User: The target is the energy transducer TonB from Sphingorhabdus: MAMKPILYTGICAAMLCAAPCSASSAEGSGVASSVEAITADYPVRALREGRQGTVIVQVTVAPDGRPKSCLVSSSSGHADLDRAACTSAMRAGGFPPISAQAGERHYLRKAEFRIEE

The starting antibody Fv is: VH: EVQLQESGPSLVKPSQTLSLTCSVTGDSRGILIWSWIRKFPGNKLEYMGYITAGGKTEYHPSLKSRISITRDTSKNQHYLQLSSVTTEDTATYYCANFPSDYWGEGTLVTVSA VL: DIVLTQSPATLSVTPGDSVSLSCRASQSVDDDLHWYQQKSHESPRLLIKYASTLLSGIPSRFSGSGSGTDFTLSINSVETEDFGMYFCQQAYKPISTFGGGTKLEIK

Modelled complex:
Amino acid sequence: MAMKPILYTGICAAMLCAAPCSASSAEGSGVASSVEAITADYPVRALREGRQGTVIVQVTVAPDGRPKSCLVSSSSGHADLDRAACTSAMRAGGFPPISAQAGERHYLRKAEFRIEE
Amino acid sequence: EVQLQESGPSLVKPSQTLSLTCSVTGDSRGILIWSWIRKFPGNKLEYMGYITAGGKTEYHPSLKSRISITRDTSKNQHYLQLSSVTTEDTATYYCANFPSDYWGEGTLVTVSA
Amino acid sequence: DIVLTQSPATLSVTPGDSVSLSCRASQSVDDDLHWYQQKSHESPRLLIKYASTLLSGIPSRFSGSGSGTDFTLSINSVETEDFGMYFCQQAYKPISTFGGGTKLEIK
């Protein structure tokens, strides 16, 4: 049974700035390093079983700033870490209201799950 | 293969700080969470909290103001400090991994004037 | 906090009987529920992890079942060495909780 990895494309559109975006990422790491990091709650079972990784999620936000949904853009390879990243990103806030004519917005957030020894 | 041993005083006076040491021997690689658990008279178990290999701690909410769990990786030891003890803290104290397939032998601590 | 309610509090049986011990969680803990045996003057011993996985060295007469909120430890044909306390533990939340225990005693 073949798992189909989702081909990922670098996205700069989540950055709402007037200055030109530098298209510095041909390799995902530049995108990951420019994505706003969040502190996610480490699932205790993942922690005790040693699962680690980095998750990039996309939060869809209504014009009033209410988070509506979350999509895993780059998986850690572990479902529990991916779910925790979305849960934390949805809860973290930081989505200011905008004009209704702008429609929905998409924000990228990065959660890193690392066990330091 | 992994052995845990609690050590510390068996008698502590009210208002003092209870300090216990968990010494770990054997191959403990792969154990990432170290716990303290106590058993009250009457067979009630309470999970007190844990420390991770990276030093992060989580504590039972009822103990949060007076508990500290620390570690010394060079000695392969973990420490429990519980301040301002009362007779209600009389219990057998265990160190363990999580979930706990390795337990120390337990040490009875009596808090009495 | 997640409350685990074990029943019955005491179960009196004759060796050879088959028994079931109940653990009910106040909210779902998925399969992150574990069973321990503790005999007098001993440390607890893990019997079953993740609701149904029997630890190596534990007799096959022990089994576990359930998920979510309702869990059962079963002992098929109780032996004299099985008498003692049995506890369930949820490890779903960072701070775990234990049930109040079931005492398995000789009738």
């Amino acid at each position: 049974m073949a798992m189909k990895p989702i081909l990922y494309t670098g996205i700069c559109a989540a950055m709402l700035c007037a200055a030109p975006c530098s298209a510095s990422s041909a390799e995902g790491s530049g995108v990951a390093s420019s994505v706003e990091a969040i502190t996610a709650d480490y699932p205790v079972r993942a922690l005790r079983e040693g699962r680690q990784g980095t998750v990039i999620v996309q939060v869809t936000v209504a014009p009033d700033g209410r988070p509506k949904s979350c999509l895993v853009s780059s998986s850690s390879g572990h479902a529990d870490l991916d779910r925790a990243a979305c849960t934390s990103a949805m809860r973290a806030g930081g989505f200011p209201p905008i004009s209704a004519q702008a429609g929905e917005r998409h924000y990228l957030r990065k959660a890193e799950f690392r066990i330091e020894e | 293969e992994v052995q845990l041993q609690e050590s510390g005083p068996s008698l502590v006076k009210p208002s003092q700080t209870l300090s216990l040491t968990c010494s770990v021997t054997g191959d403990s690689r792969g154990i990432l969470i170290w716990s303290w658990i106590r058993k009250f008279p009457g067979n009630k178990l309470e999970y007190m909290g844990y420390i991770t290999a990276g030093g992060k701690t989580e504590y039972h909410p009822s103990l949060k103001s007076r508990i500290s769990i620390t570690r010394d990786t060079s000695k392969n030891q973990h420490y429990l400090q519980l301040s301002s003890v009362t007779t209600e803290d009389t219990a057998t104290y265990y160190c363990a991994n999580f979930p706990s397939d390795y337990w120390g032998e337990g040490t009875l601590v009596t808090v009495s004037a | 906090d997640i409350v685990l309610t074990q029943s019955p509090a005491t179960l009196s049986v004759t060796p050879g009987d088959s028994v079931s011990l109940s653990c009910r969680a106040s909210q779902s803990v998925d399969d992150d529920l574990h069973w321990y045996q503790q005999k007098s003057h001993e440390s607890p011993r893990l019997l079953i992890k993740y609701a149904s996985t029997l630890l190596s060295g534990i007799p096959s007469r022990f089994s576990g079942s359930g998920s979510g909120t309702d869990f059962t430890l079963s002992i098929n044909s109780v032996e004299t060495e099985d008498f003692g306390m049995y506890f369930c533990q949820q490890a779903y939340k960072p701070i775990s909780t234990f049930g109040g225990g079931t005492k398995l005693e000789i009738k």

Where does it sit?

Model: Against a helix bearing Val44, Arg45, Leu47, Arg48 and Glu49, and neighbouring loops that include Tyr42 and Ile115 to Glu117. Target residues have no prefix, H: and L: mark the heavy and light chains, and numbering is sequential along each. All structures and shifts in binding here are predictions, not measurements.

User: What does L:Asp32 to Glu do, in CDR-L1?

Model: Predicted affinity falls sharply. The aspartate forms a salt bridge with Arg48, while the variant cannot be placed reliably. Glutamate keeps the charge, so its extra length is the likely problem.

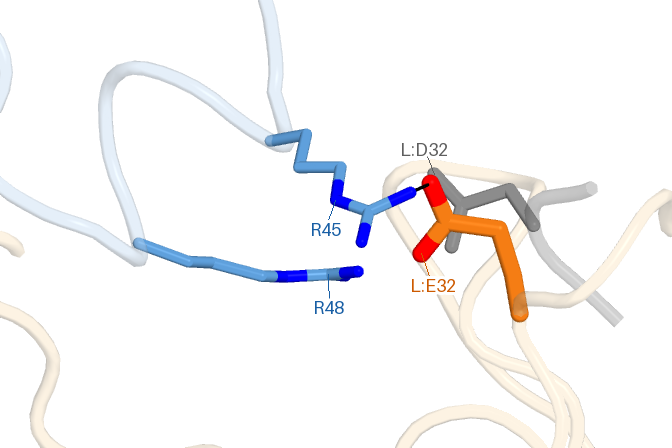
L:Asp32 to Glu near Arg45 and Arg48, with the old side chain gray, the new one orange and target residues blue. Dashes in these pictures mark polar contacts in a single prediction; only those that persist from model to model count as bonds in the text.

User: And that change together with H:Phe98 to Tyr and L:Ala91 to Val?

Model: This is a much poorer predicted binder. H:Phe98 in CDR-H3 lies against Val44 and Arg48, and the backbone of L:Ala91 in CDR-L3 hydrogen-bonds to Arg48. The variant's position is uncertain, and the glutamate alone could explain the loss.

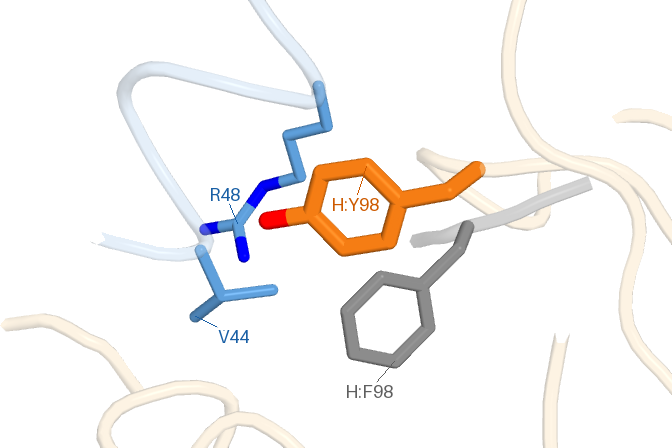
H:Phe98 to Tyr, overlaid on the earlier pose, with Val44 and Arg48.

User: What about L:His34 to Phe, in CDR-L1?

Model: It is expected to reduce affinity. The histidine only grazes Arg48, and phenylalanine yields no dependable arrangement. A ring without hydrogen-bonding groups may suit the arginine's surroundings less well.

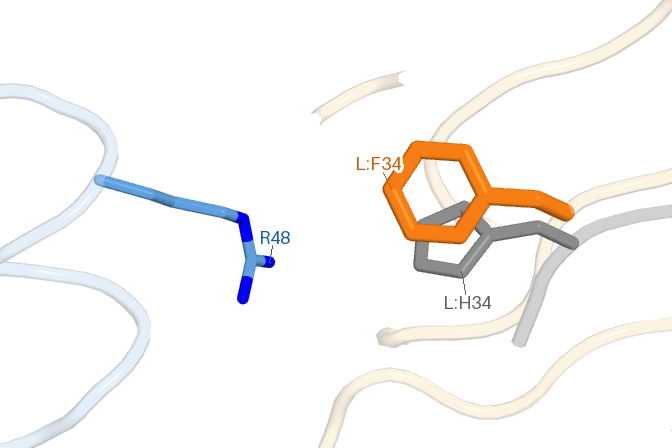
L:His34 to Phe beside Arg48.

User: Within CDR-L3, how do L:Ala91 to Val, L:Lys93 to Thr and L:Pro94 to Tyr fare?

Model: The predicted effect is negative. Originally L:Ala91 bonds to Arg48 and the other two brush Val44. With the new contacts unresolved, no single change can be blamed.

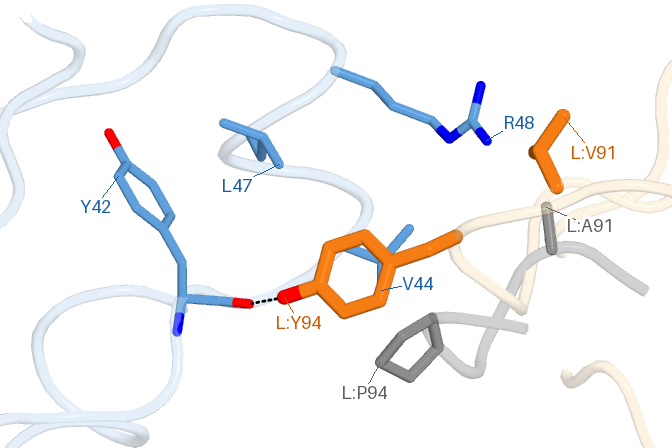
L:Pro94 to Tyr and L:Ala91 to Val, with Tyr42, Val44, Leu47 and Arg48.

User: Suppose we combine H:Ala53 to Arg, H:Pro99 to Gln and L:Lys93 to Trp?

Model: Predicted affinity falls. H:Ala53 in CDR-H2 skims Glu116 and Glu117, H:Pro99 in CDR-H3 rests against Arg48, and L:Lys93 borders Val44. Arginine might complement those glutamates, but no trustworthy structure emerges to show such a pairing.

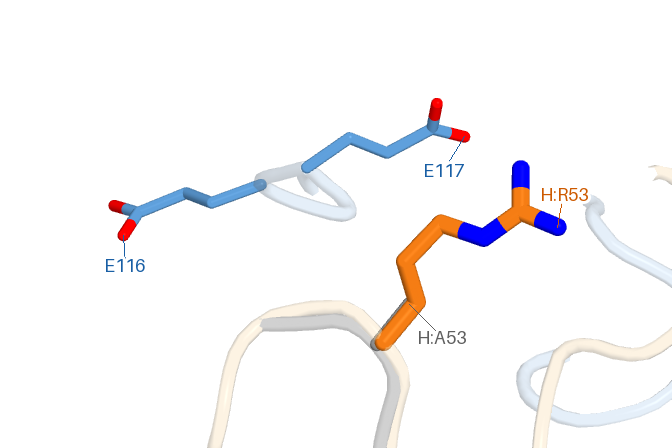
H:Ala53 to Arg, overlaid on the earlier pose, with Glu116 and Glu117.

User: How about H:Thr52 to Leu, L:Asp31 to Arg and L:Lys93 to Arg?

Model: The predicted effect is strongly negative, and the placement is unclear. H:Thr52 in CDR-H2 normally meets Leu47, L:Lys93 is peripheral, and L:Asp31 in CDR-L1 forms a salt bridge with Arg45. Reversing that charge plausibly causes repulsion, though it is not tested alone.

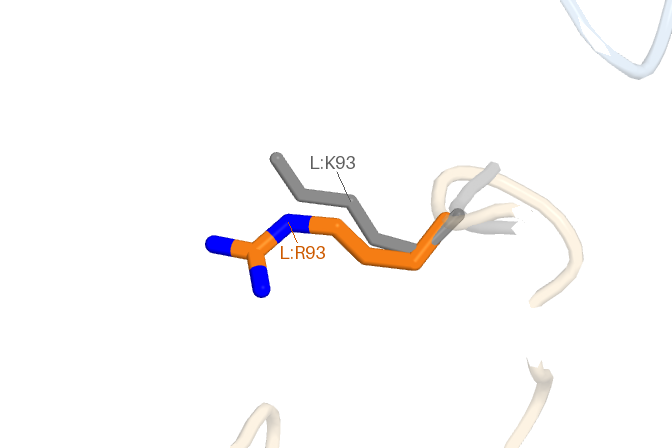
L:Lys93 to Arg, overlaid on the earlier pose, with no target residue near enough to draw.

User: What does H:Pro99 to Gln do by itself?

Model: Predicted affinity is essentially unchanged. Glutamine keeps proline's contact with Arg48 and adds a hydrogen bond to its backbone. The antibody shifts, bringing H:Leu32 against Glu116, and H:Ile33 and H:Thr52 against Ile115. However, Arg48 loses its contact with H:Ile33, its salt bridge with L:Asp32 and its hydrogen bond with L:Tyr50. The trade appears to cancel out, and the starting Fv remains the working design.

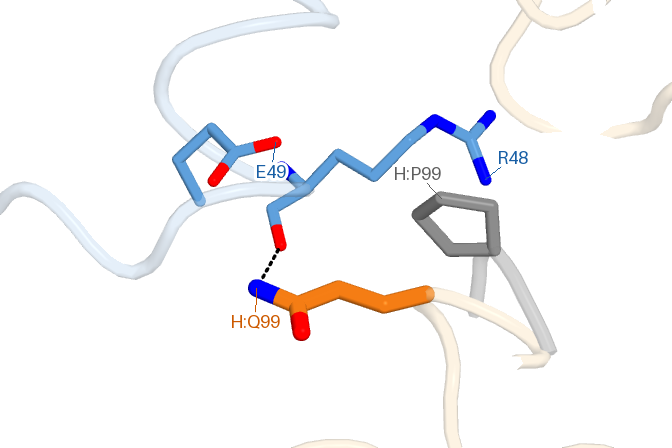
H:Pro99 to Gln with Arg48 and Glu49, the old binder overlaid on the new pose.

User: And L:Asp32 to Ser?

Model: It is expected to reduce affinity greatly. Serine cannot supply the salt bridge to Arg48, and the variant finds no convincing fit. Since glutamate also fares badly, both charge and length seem to matter here.

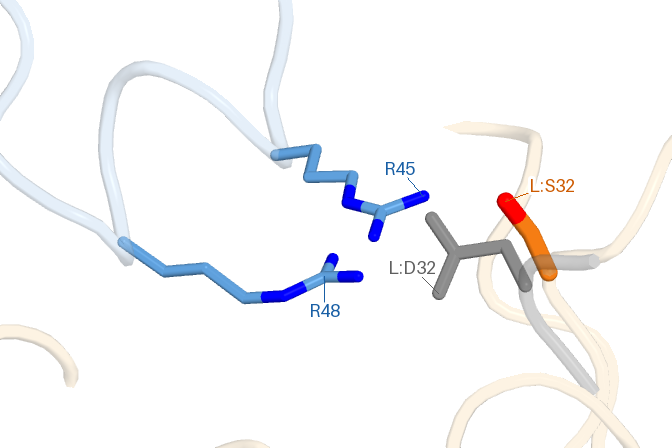
L:Asp32 to Ser, overlaid on the earlier pose, with Arg45 and Arg48.

User: What happens with H:Pro99 to Ser plus L:Pro94 to Tyr?

Model: Predicted affinity rises, and this becomes the working design. Where proline only brushed Val44, L:Tyr94 lies against Val44 and Leu47 and hydrogen-bonds to the Tyr42 backbone. Tyrosine suits such a spot, offering a ring for the nonpolar patch and a polar tip.

H:Ser99 keeps only faint contact with Arg48. The antibody shifts toward Ile115 and Glu116 with the same trade as for glutamine, suggesting that removing H:Pro99 permits the move. The tyrosine may supply the gain, but it is not isolated, and it also appeared in the poorer CDR-L3 combination.

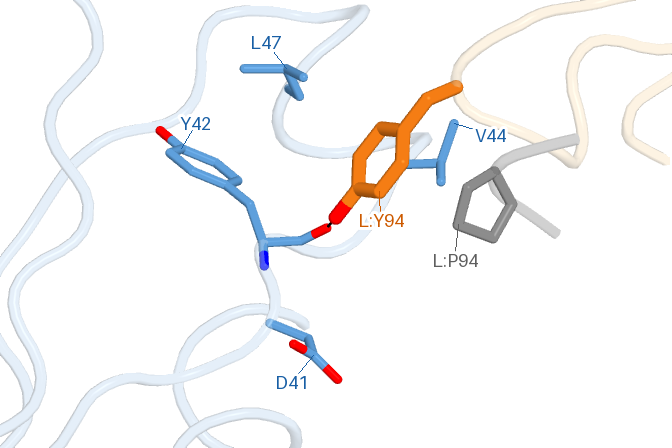
L:Pro94 to Tyr with Asp41, Tyr42, Val44 and Leu47.

User: From there, what about H:Leu32 to Val and H:Gly54 to Trp?

Model: That is a far poorer predicted binder, with no well-defined complex. In the working design, H:Leu32 in CDR-H1 covers Ile115 and Glu116, and H:Gly54 in CDR-H2 makes a backbone-to-backbone hydrogen bond with Ile115. Valine may fall short, or tryptophan may obstruct that close approach.

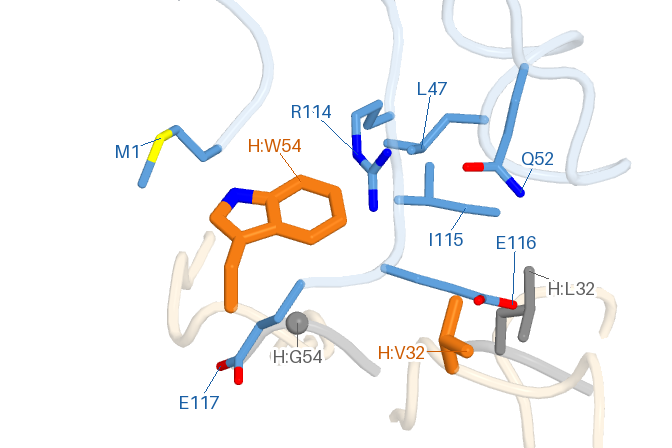
H:Gly54 to Trp and H:Leu32 to Val, with target residues including Leu47, Gln52, Ile115 and Glu116.

User: And H:Leu32 to Ile with H:Ser99 to Thr?

Model: Predicted affinity falls steeply, and the fit is again unresolved. Both new side chains branch next to the backbone. That could disturb leucine's seat on Ile115 and Glu116, or crowd the spot where serine skirts Arg48.

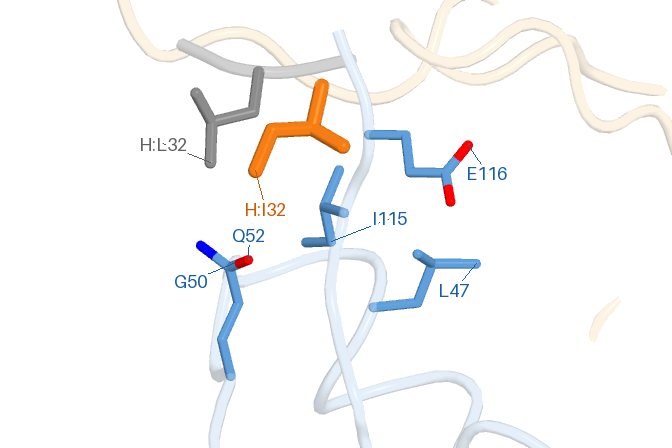
H:Leu32 to Ile with Leu47, Gln52, Ile115 and Glu116.

User: What does H:Phe98 to Tyr do on its own?

Model: It is expected to enhance affinity, and it joins the working design. Like phenylalanine in this pose, tyrosine lies against Leu47 and Arg48 and bonds to Arg48 through its backbone. Arg48 gains hydrogen bonds with L:His34 and L:Gln89 while losing one with the L:Lys93 backbone. The added hydroxyl may therefore help indirectly, by rearranging the polar pocket around the arginine.

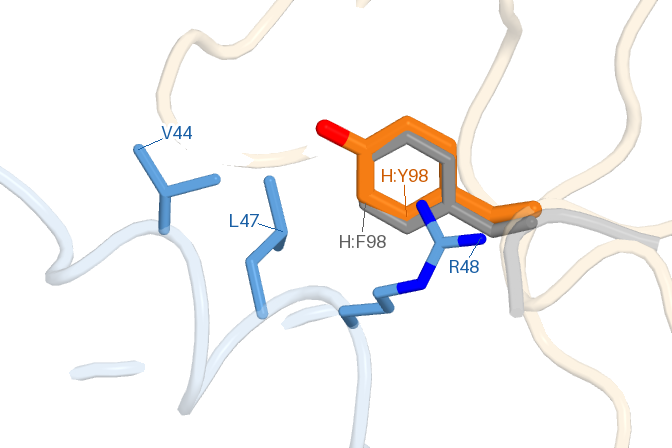
H:Phe98 to Tyr with Val44, Leu47 and Arg48.

User: How do H:Leu32 to Arg and L:Ala91 to Asp fare together?

Model: The predicted effect is strongly negative. Both make salt bridges, H:Arg32 with Glu116 and L:Asp91 with Arg48, which the alanine simply rested against. Despite some added packing nearby, position H:32 loses Ile115, L:Tyr94 loses Leu47, and Arg48 loses its hydrogen bonds with H:Tyr98 and L:Gln89. Charges pay a price for shedding water, and these pairs apparently do not repay that and the lost contacts.

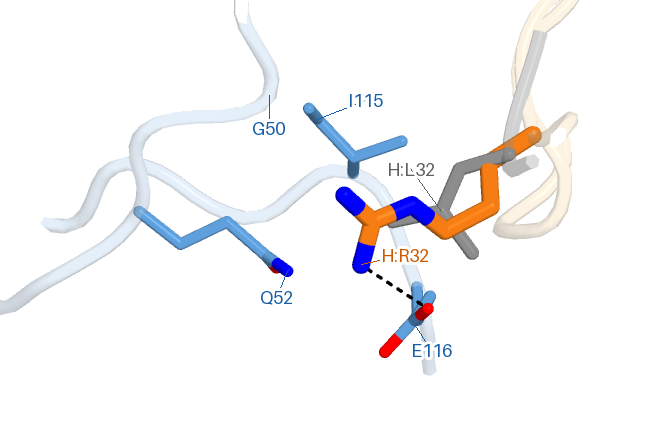
H:Leu32 to Arg with Gly50, Gln52, Ile115 and Glu116.

User: What about H:Ala53 to Ser, L:Ala91 to Val and L:Tyr92 to Lys?

Model: This is a better predicted binder and becomes the working design. L:Val91 keeps alanine's contact with Arg48, using a larger nonpolar side chain. H:Ser53 just grazes Ile115 and Glu116, where alanine sat against Glu116, and L:Lys92 hardly reaches Val44, like the tyrosine before it.

Framework residue L:Lys49 gains a salt bridge with Glu49, while the L:His34 and L:Gln89 bonds to Arg48 disappear, so those seem dispensable. The contacts do not reveal which change helps.

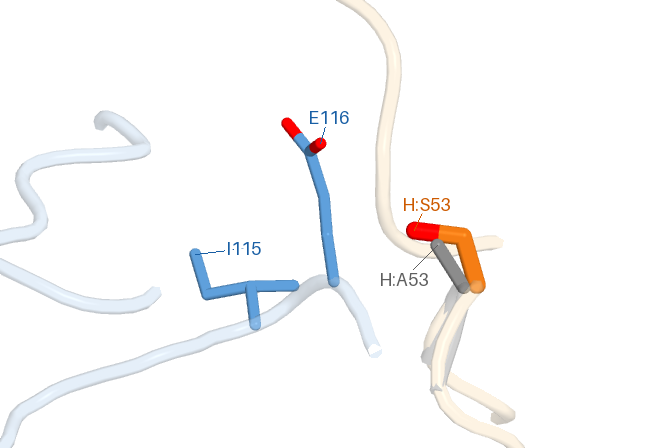
H:Ala53 to Ser with Ile115 and Glu116, the old binder overlaid on the new pose.

User: And H:Ile33 to Ser, in CDR-H1?

Model: Predicted affinity falls. Isoleucine spans Leu47 and Ile115, whereas serine retains only a slight touch on Ile115. H:Tyr50 picks up contact with Leu47, but apparently cannot replace a hydrophobic side chain linking helix and loop.

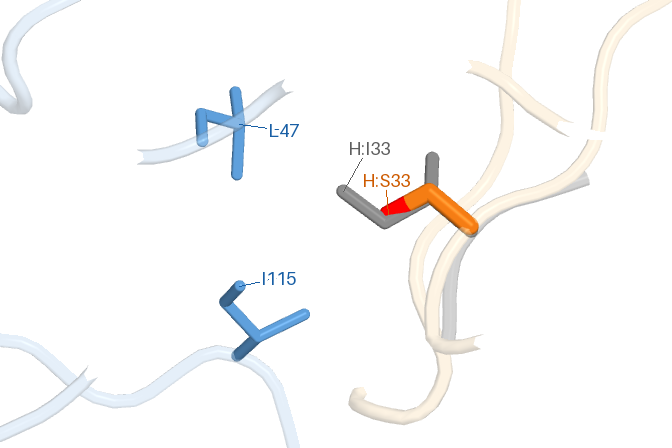
H:Ile33 to Ser with Leu47 and Ile115.

User: What does L:Tyr50 to Lys do, in CDR-L2?

Model: It is expected to reduce affinity substantially. The tyrosine lies across Arg45 and Glu49 and hydrogen-bonds to Glu49, while the lysine variant has no reliable placement. Lysine could in principle pair with Glu49, but losing the ring and adding positive charge near Arg45 probably costs more.

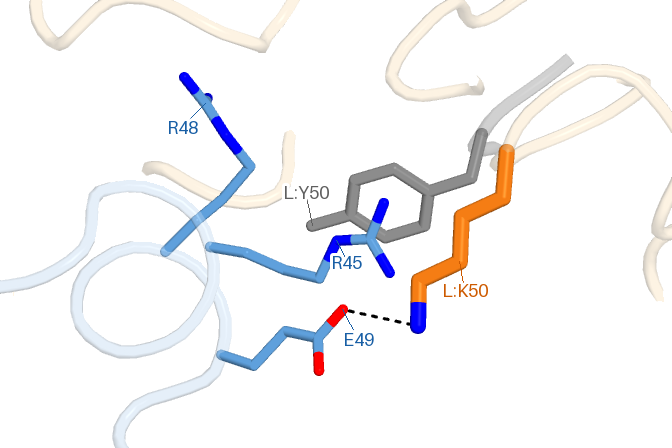
L:Tyr50 to Lys with Arg45, Arg48 and Glu49.

User: Which design comes out best, and what does this target want?

Model: The best carries H:Ser53, H:Tyr98, H:Ser99, L:Val91, L:Lys92 and L:Tyr94. It is a far better predicted binder than the start, with a confidently modelled interface: VH: EVQLQESGPSLVKPSQTLSLTCSVTGDSRGILIWSWIRKFPGNKLEYMGYITSGGKTEYHPSLKSRISITRDTSKNQHYLQLSSVTTEDTATYYCANYSSDYWGEGTLVTVSA VL: DIVLTQSPATLSVTPGDSVSLSCRASQSVDDDLHWYQQKSHESPRLLIKYASTLLSGIPSRFSGSGSGTDFTLSINSVETEDFGMYFCQQVKKYISTFGGGTKLEIK

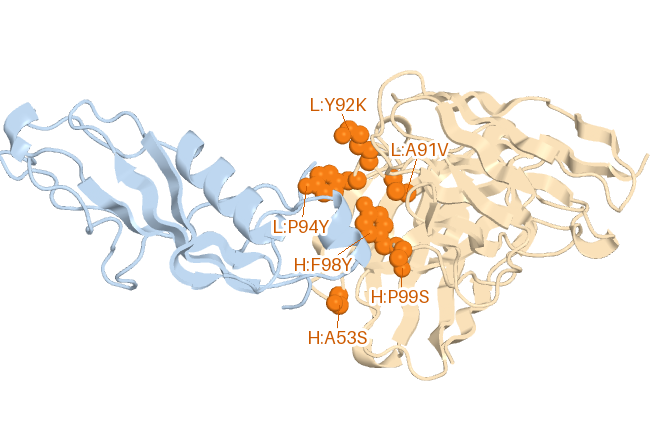
The final complex, with the target pale blue, the binder pale orange and side chains that differ from the start as orange spheres.

On the helix, the predictions favor tyrosines: H:Tyr98 against Leu47 and Arg48, L:Tyr94 over Val44 and Leu47 and bonded to the Tyr42 backbone, and L:Tyr50 across Arg45 and Glu49. A small nonpolar residue at L:91 flanks Arg48. Complementary charge comes from L:Asp31 and L:Asp32, both now paired with Arg45, and from L:Lys49 opposite Glu49.

At the Ile115 loop, they favor hydrophobic H:Leu32 and H:Ile33, with H:Thr52 alongside and H:Gly54 allowing backbone contact. Replacing H:Pro99 appears to open up this arrangement.

They argue against lengthening or neutralizing L:Asp32, shrinking H:Ile33, and putting lysine at L:50 or phenylalanine at L:34. Evidence from combined changes also cautions against replacing H:Leu32, adding bulk at H:54, reversing the charge at L:31, and trading a close nonpolar fit for extra salt bridges.